# Fitting a nanobody to a NUDIX domain protein

The surface this nanobody covers, on a NUDIX domain-containing protein from Pseudomonadota, is built mostly of strands and loops, with aromatic and aliphatic side chains lying beside polar and charged ones.

Target sequence: MRRRLSARLLILDEANRVLLFRFVYRRGPLAGQDFWGTPGGGVEDGETLEQAALRELVEETGLRRESVGSEVACREVALQLPDGERVVQDERYFVVCVADNALSRDDWTDLEREVMVEHRWWSLEELSRTEATVWPENLRKMIEAALSRAHSVRLESAERNVPVATTNPSARDSDQMEPLAVPSDRNPL

Starting nanobody: QVQLVESGGGLVQPGGSLRLSCAASGRDISKSALNWVRQPPGKGLEWVSGINPKGTVTTYADSVEGRFTIIRDNDKKMVYLQMTSLKTEDTAVYYCARTIPPAGGWQYEGQGTQVTVSS

Co-folded model of the target and the binder:
């Protein structure tokens, strides 16, 4: 059975909300589908997983990064494609943290414009309460696990690094020097 | 982890009726679109019918429209296929399947249920 490899993105803002797109299908075997899903897509010939993740990030959100971190989760499911082929859908998840609300709602791929009808930033609480279909099914738990791991890394890094304490938040407030709880490029998260 | 278990198949004469059942288990199956697909003897799978999570939108292949009705009961975690006016061409193994976004494929785990329409 062929493996169909996909790079998926957990794009988180400073409030730990996740970016999802809404897909609505009107015709064919998928007619009536209406679900929220993570950004991402299939790995193309000659790409690594990281290359696919970075490409999908740009294509679907307009965000550019030099790298994504390590894969934080995976899912496998055996499925039948509409063309009759059975595959193992192999989804690999990468976290991308973003610092401001300038995240793109502008740069969708043309292919998904017909079915990808909106985007939304979802809180973990909203995910737990929603009656909407959300893919992947364990998205909230996946994000919680990824955040717990990131917290552990931050604690370990703080013990190794010399902290840079600054009380001077710079007036240059929407650019590259402002980290979250620990200032700037001397104490990144 | 979703499990889908089909039942209700059997031998029936042309023009007859039969109701297939699918018992679903696993987390929050009520948020999944569910489908019936079938495999006629010596042929590949073909999609038969689908129903959205709320049960408000149903779809049918042209070959079964007007004869088959898909129904779901989310409280009981069941989906059904009510078949009427059965034809010999409806002979197949019938599977209950979940739509898998975003790939647009179907996940099925059961053994299916055999429907045989013959005189």
């Amino acid at each position: 059975m062929r493996r169909r490899l996909s790079a998926r993105l957990l794009i988180l803002d400073e409030a730990n909300r996740v970016l999802l797109f809404r897909f609505v299908y009107r015709r064919g075997p998928l007619a009536g589908q209406d679900f929220w899903g993570t950004p991402g897509g299939g790995v193309e010939d000659g790409e690594t997983l990281e290359q696919a993740a970075l490409r999908e990030l740009v294509e679907e959100t307009g965000l550019r990064r030099e790298s994504v971190g390590s894969e934080v989760a995976c899912r496998e499911v055996a499925l039948q494609l509409p063309d009759g082929e059975r595959v193992v859908q192999d989804e690999r998840y990468f976290v991308v943290c973003v610092a401001d609300n300038a995240l793109s709602r502008d740069d969708w791929t043309d292919l998904e414009r017909e079915v990808m009808v909106e985007h939304r930033w979802w809180s973990l609480e909203e995910l737990s309460r929603t009656e909407a279909t959300v893919w992947p099914e364990n998205l909230r738990k996946m994000i919680e696990a990824a955040l717990s791991r990131a917290h552990s890394v931050r604690l370990e890094s703080a013990e190794r690094n010399v902290p840079v304490a600054t009380t001077n938040p710079s007036a240059r407030d929407s650019d590259q020097m402002e980290p979250l709880a620990v200032p700037s490029d001397r104490n990144p998260l | 982890q979703v499990q889908l278990v089909e039942s209700g198949g059997g031998l029936v004469q042309p023009g007859g009726s039969l109701r297939l059942s699918c018992a679903a288990s696993g987390r929050d199956i009520s948020k999944s679109a569910l489908n019936w697909v079938r495999q006629p003897p010596g042929k590949g799978l073909e999609w038969v019918s689908g129903i959205n999570p709320k049960g408000t939108v149903t779809t049918y292949a042209d070959s079964v429209e007007g004869r088959f009705t898909i129904i779901r009961d989310n409280d009981k975690k069941m989906v059904y296929l009510q078949m009427t006016s059965l034809k010999t061409e409806d002979t197949a193994v019938y599977y209950c399947a979940r739509t898998i976004p975003p790939a647009g494929g179907w996940q099925y785990e059961g053994q299916g249920t055999q429907v045989t329409v013959s005189s």

Every structure and outcome here is computed, with nothing measured in an experiment. Residues are numbered sequentially along each chain, without an antibody numbering scheme. Each round edits the parent, the best design so far, and only improvements are carried forward.

## Round 1: P101E

Problem: Is P101E harmful or helpful to the complex?

Solution: Very harmful, in the prediction. Binder Pro101 rests against target Phe35 and Trp135, and its backbone hydrogen-bonds to Trp135. With glutamate, no reliable binding pose emerges. A charge probably suits this aromatic patch poorly, and the loop also loses proline's stiffness.

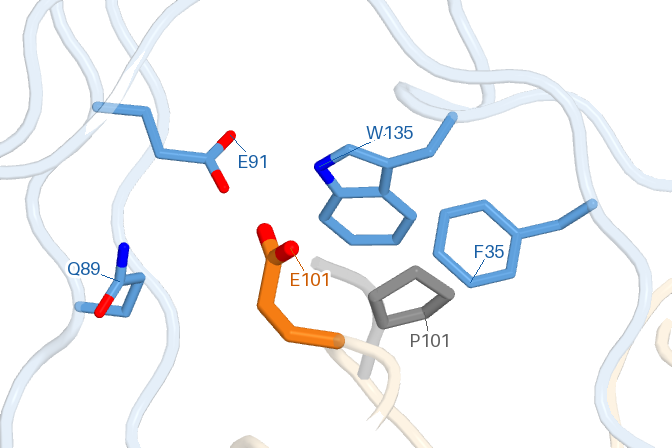
P101E laid onto the parent's pose, with the old side chain gray, the new one orange, and target residues including Phe35 and Trp135 blue. These views use one predicted model apiece and draw its polar contacts as dashes; the text follows the consensus of the predictions, so the two can differ.

## Round 2: K31H

Problem: What is the predicted effect of K31H on binding?

Solution: Negative. Binder Lys31 lies against target Glu131 and hydrogen-bonds with Thr133 and the Thr130 backbone. The histidine variant cannot be placed confidently. Lysine's reach and positive charge may both matter beside the acidic Glu131.

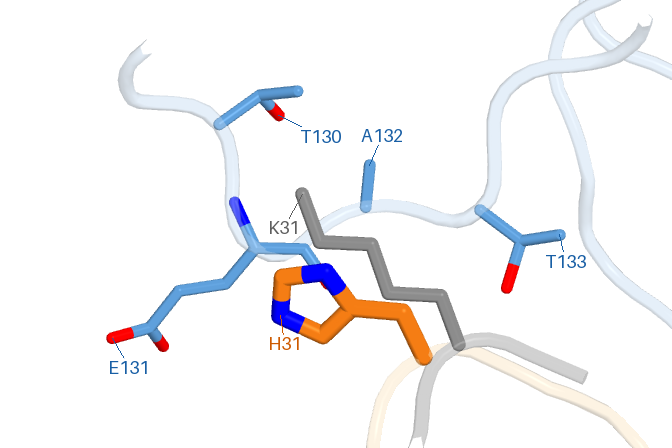
K31H beside target Thr130, Glu131 and Thr133.

## Round 3: R98S

Problem: May I ask whether R98S is bad news for binding?

Solution: No, it is predicted to be neither good nor bad. Binder Arg98 forms a salt bridge with target Glu137, whereas serine finds no lasting partner. The pose shifts: binder Ile100 and Pro102 leave target Trp135, while new contacts with target Leu30, Gly32 and Gln33 perhaps compensate. The parent keeps Arg98.

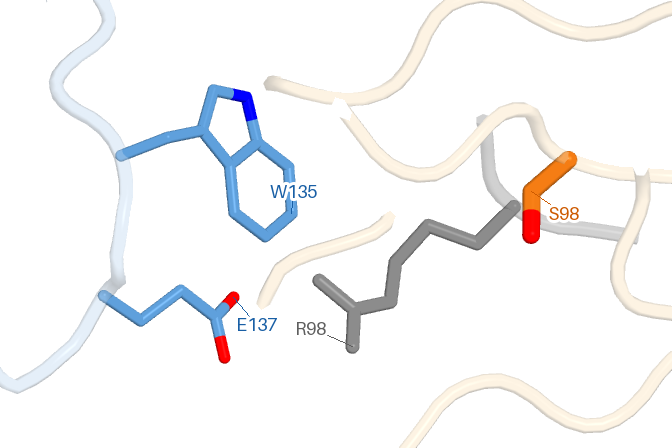
R98S with target Trp135 and Glu137.

## Round 4: T99S

Problem: Does T99S harm or help the complex?

Solution: Neither; the computed effect is roughly neutral. Binder Thr99 leans on target Gln33. Serine, one methyl group smaller, hydrogen-bonds to that residue in a shifted pose, apparently an even trade. Thr99 stays.

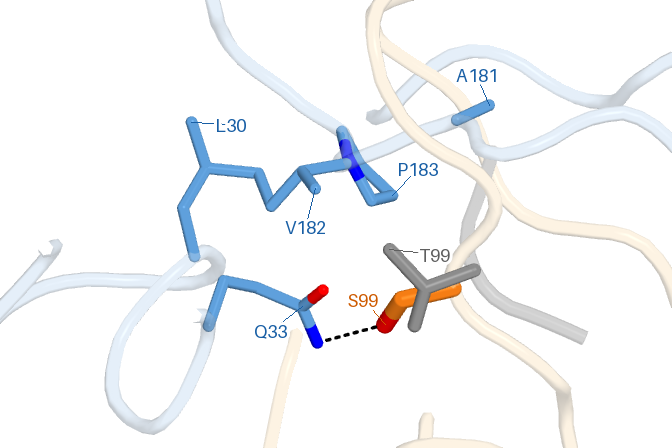
T99S near target Leu30 and Gln33.

## Round 5: I100L

Problem: In brief, how is I100L expected to affect binding?

Solution: Very negatively. Binder Ile100 nestles among target Val77, Leu79 and Trp135, and the leucine variant has no dependable pose. Both side chains are hydrophobic and equal in size, so the position of the branch seems to matter.

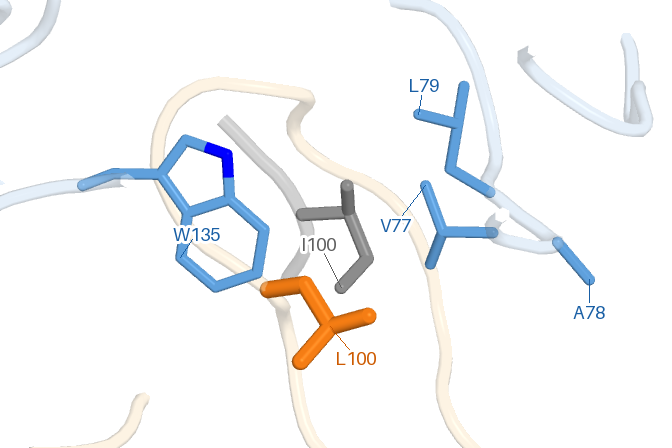
I100L with target Val77, Leu79 and Trp135.

## Round 6: K31N+I100M

Problem: Is K31N+I100M bad news for binding?

Solution: Yes, the prediction worsens. With the pose now uncertain, neither binder Lys31's hold on the target loop around Glu131 nor binder Ile100's hydrophobic packing has a clear replacement. Asparagine drops a charge and methionine a branch; either could be responsible.

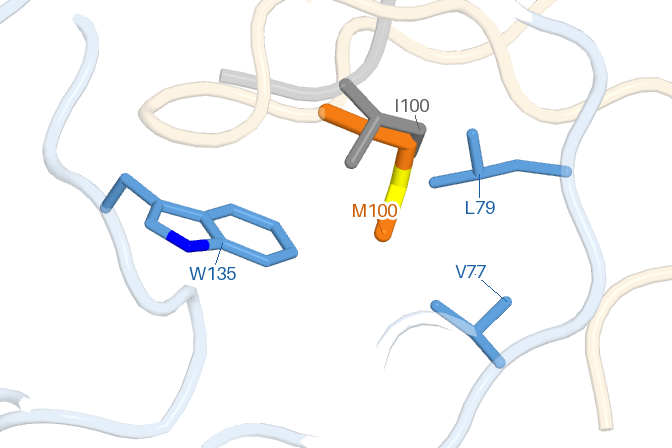
I100M near target Val77, Leu79 and Trp135.

## Round 7: A33Q

Problem: Is A33Q harmful or helpful to the complex?

Solution: Helpful, as modelled, so it joins the parent. Binder Ala33 only grazes target Gln33, which happens to share its number. The longer glutamine settles against that residue, plausibly filling a gap with a polar group suited to its neighbour.

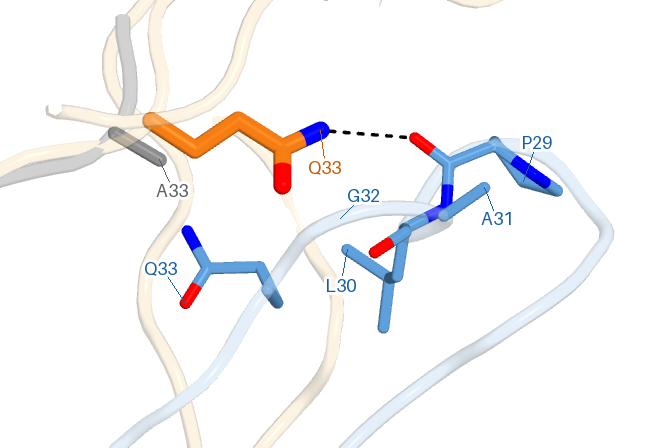
A33Q beside the target stretch from Pro29 to Gln33.

## Round 8: T99I

Problem: What is the computed effect of T99I on binding?

Solution: Strongly negative. Binder Thr99 contacts target Gln33, but isoleucine leaves no trustworthy pose. Since serine is tolerated, this position appears to need small size, a hydroxyl group, or both.

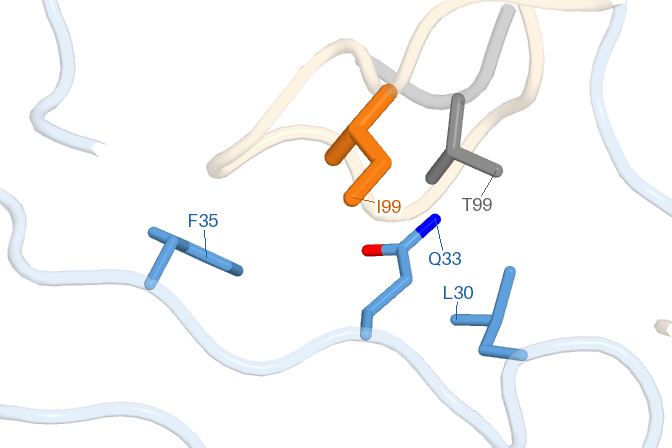
T99I with target Leu30, Gln33 and Phe35.

## Round 9: T99M+P102K

Problem: Would T99M+P102K be bad news for binding?

Solution: Yes, predicted binding suffers. In the parent, Thr99 meets target Gln33, and Pro102 meets target Arg8 and Trp135. The variant's placement is unresolved. Methionine may be too bulky, or lysine may be repelled by Arg8; the paired edits cannot separate these explanations.

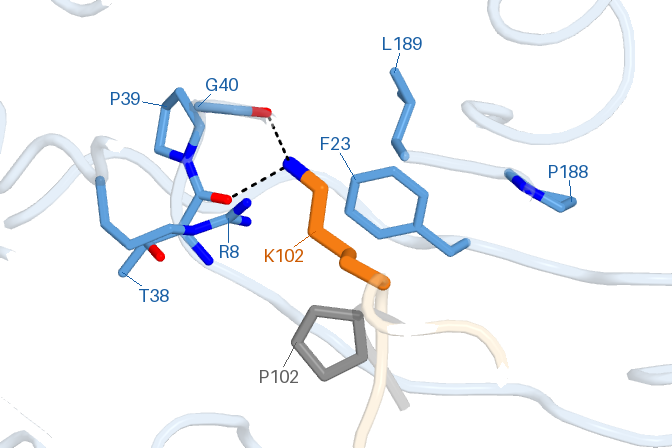
P102K near target Arg8, Phe23 and Thr38.

## Round 10: I100T

Problem: Does I100T harm or help the complex?

Solution: It greatly harms the modelled complex. Binder Ile100 sits against target Leu79 and Trp135, while threonine yields no convincing pose. Threonine keeps the branch near the backbone but is smaller and polar, which suggests that branching alone is insufficient.

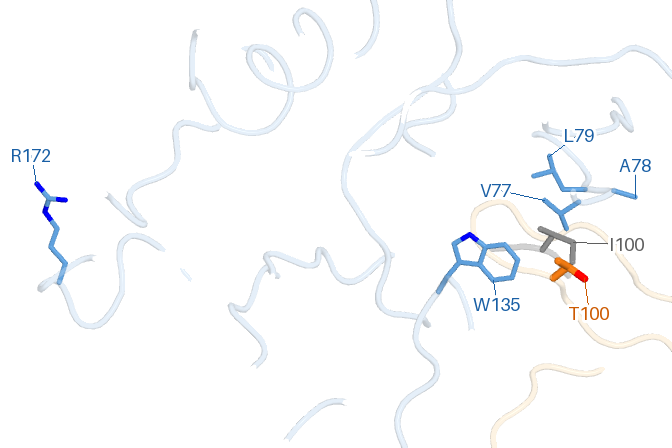
I100T beside target Val77, Leu79 and Trp135.

## Round 11: N52L

Problem: In brief, what is the predicted effect of N52L on binding?

Solution: Sharply negative. Binder Asn52 merely brushes target Gly32, yet with leucine the nanobody cannot be reliably positioned. So faint a contact does not explain so large a loss.

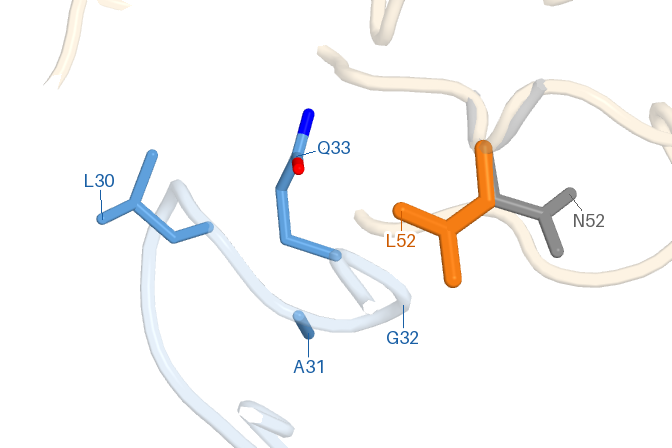
N52L laid onto the parent's pose near target Ala31, Gly32 and Gln33.

## Round 12: Q33E+V57I

Problem: May I ask whether Q33E+V57I is bad news for binding?

Solution: Yes, very bad news in the prediction. Binder Gln33 presses on target Gln33 and binder Val57 skims target Gly32, but the variant has no settled pose. A negative charge near backbone carbonyls could be costly, though isoleucine's extra bulk cannot be excluded.

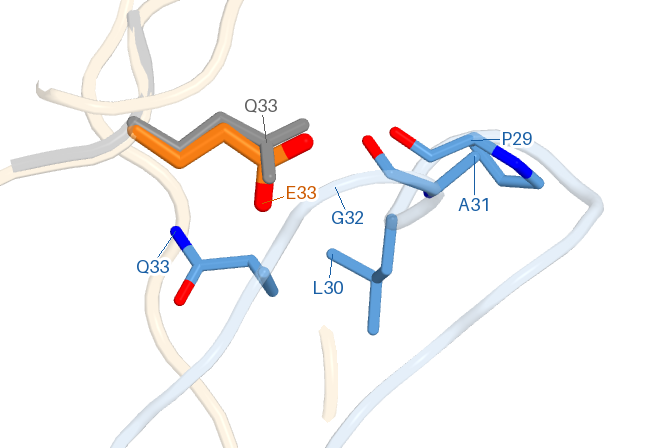
Q33E laid onto the parent's pose beside target Pro29 to Gln33.

## Round 13: A103W

Problem: Is A103W harmful or helpful to the complex?

Solution: Very harmful, by computation. Binder Ala103 lightly touches target Arg4, Leu79 and Leu81. Tryptophan throws the whole pose into doubt, probably because its large rings lack room there.

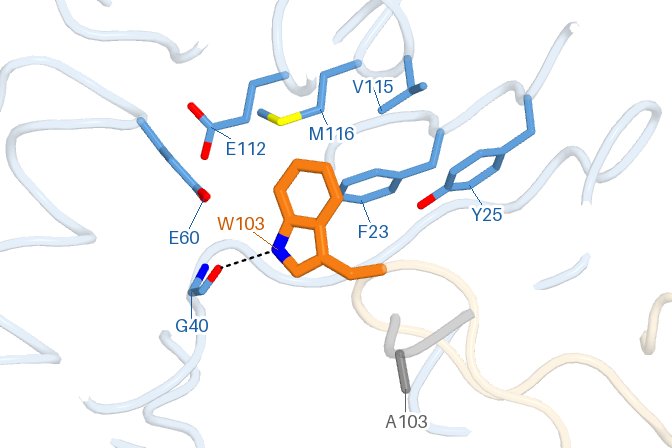
A103W with target Phe23, Tyr25 and Val115.

## Round 14: Y108W

Problem: What is the expected effect of Y108W on binding?

Solution: Neutral. Binder Tyr108 hydrogen-bonds to target Arg86, whereas tryptophan lies against target Gln80 and Arg86. Broader packing seems to offset the lost bond, and the parent retains tyrosine.

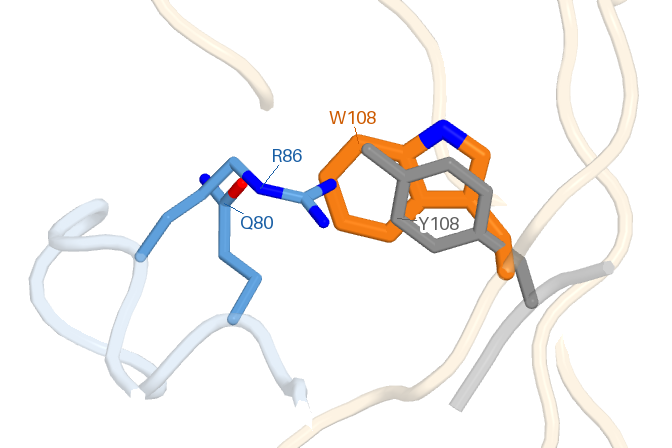
Y108W beside target Gln80 and Arg86.

## Round 15: D28Y+S30R

Problem: Is D28Y+S30R bad news for binding?

Solution: No, it is predicted to be good news, and both edits enter the parent. Binder Asp28 and Ser30 have no stable target partners. Now Tyr28 rests on target Glu137 and hydrogen-bonds to its backbone, while Arg30 forms a salt bridge with target Glu131. Removing a negative charge and adding a positive one plausibly suits this acidic area, but neither edit can be credited alone.

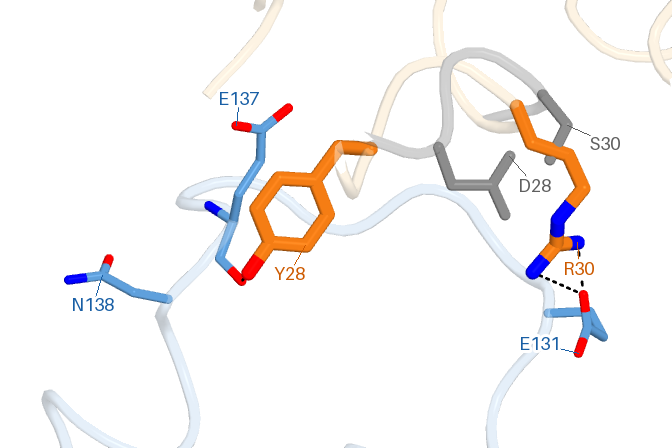
D28Y+S30R near target Glu131, Glu137 and Asn138, with the old binder laid onto the new pose.

## Round 16: Q33F+G105V

Problem: Does Q33F+G105V harm or help the complex?

Solution: It severely harms the predicted complex. Binder Gln33 hydrogen-bonds to the target backbone at Pro29 and Gln33, and binder Gly105 just reaches target Leu79, Gln80 and Pro82. No credible pose remains. Phenylalanine's side chain cannot make those bonds, and valine may crowd the loop; either or both could matter.

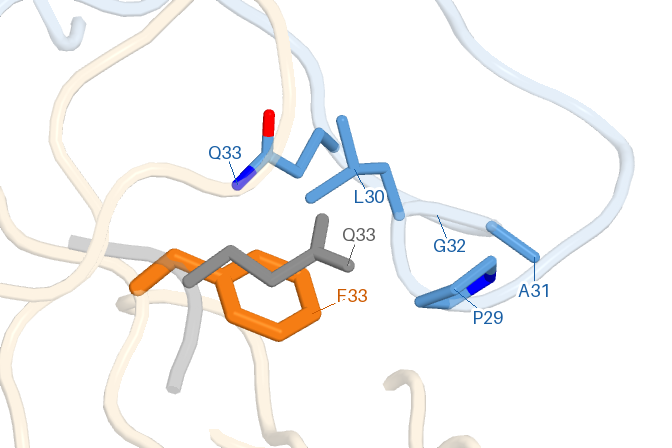
Q33F with target Pro29 to Gln33.

## Round 17: P102L

Problem: What is the computed effect of P102L on binding?

Solution: Positive, and the parent adopts it. Binder Pro102 contacts target Phe35, Trp135 and Leu189. Leucine keeps the first two and adds target Phe23 and Gly37, apparently filling the aromatic patch better. Nearby, binder Ala103 gains a backbone hydrogen bond to target Arg4 and contact with target Gln89, although binder Pro101 loses its backbone bond to Trp135.

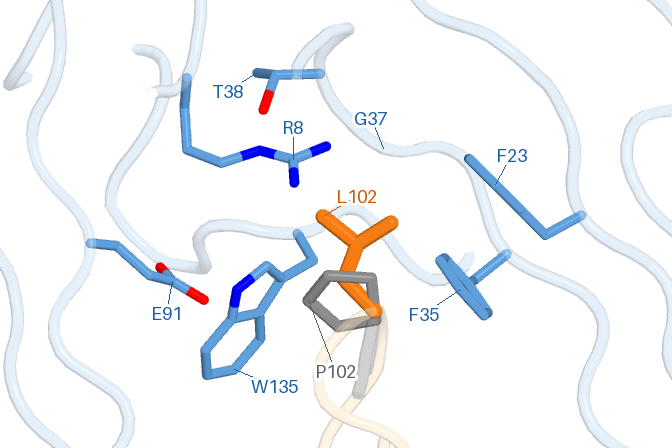
P102L among target Phe23, Phe35, Gly37 and Trp135.

## Round 18: P101L

Problem: Would P101L be bad news for binding?

Solution: Yes, modelled binding worsens. Binder Leu101 keeps proline's contacts with target Phe35 and Trp135, adds target Gln33 and restores the backbone bond to Trp135. However, binder Arg30 loses its salt bridge to target Glu131, and binder Lys31 its hydrogen bonds to target Thr130 and Thr133. The local gain seems to unseat a neighbouring loop.

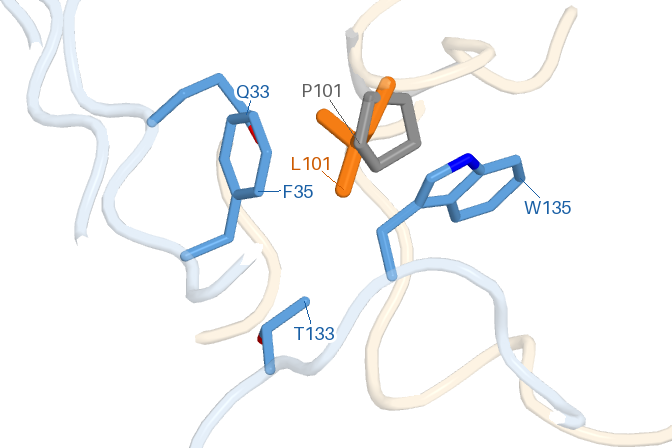
P101L beside target Gln33, Phe35, Thr133 and Trp135.

## What this target wants from a binder

The best design carries D28Y+S30R+A33Q+P102L. It is predicted to be far better than the start, with moderate confidence in its interface.

Final sequence: QVQLVESGGGLVQPGGSLRLSCAASGRYIRKSQLNWVRQPPGKGLEWVSGINPKGTVTTYADSVEGRFTIIRDNDKKMVYLQMTSLKTEDTAVYYCARTIPLAGGWQYEGQGTQVTVSS

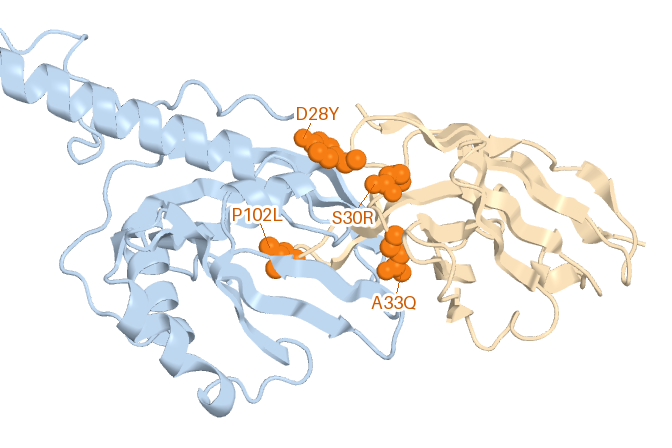
The whole final complex, with the target pale blue, the binder pale orange and the side chains changed by D28Y+S30R+A33Q+P102L as orange spheres.

The predictions favor a closely fitted hydrophobic centre around target Phe35, Leu79 and Trp135: isoleucine at binder position 100, compact and rigid proline at 101, and leucine at 102. Binder Trp106 also makes broad contact around target Pro29 and Gln80, though no round tests it.

Around that centre, they favor polar partners on the binder. Gln33 bonds to the target backbone, a small hydroxyl-bearing residue suits position 99, and Lys31, together with the Tyr28 and Arg30 pair, faces target Glu131 and Glu137. Binder positions 98 and 108 each tolerate the one alternative tried.

They disfavor acidic or polar replacements in the hydrophobic centre, larger hydrophobic side chains at binder positions 52, 99 and 103, and extra local packing that costs polar bonds elsewhere.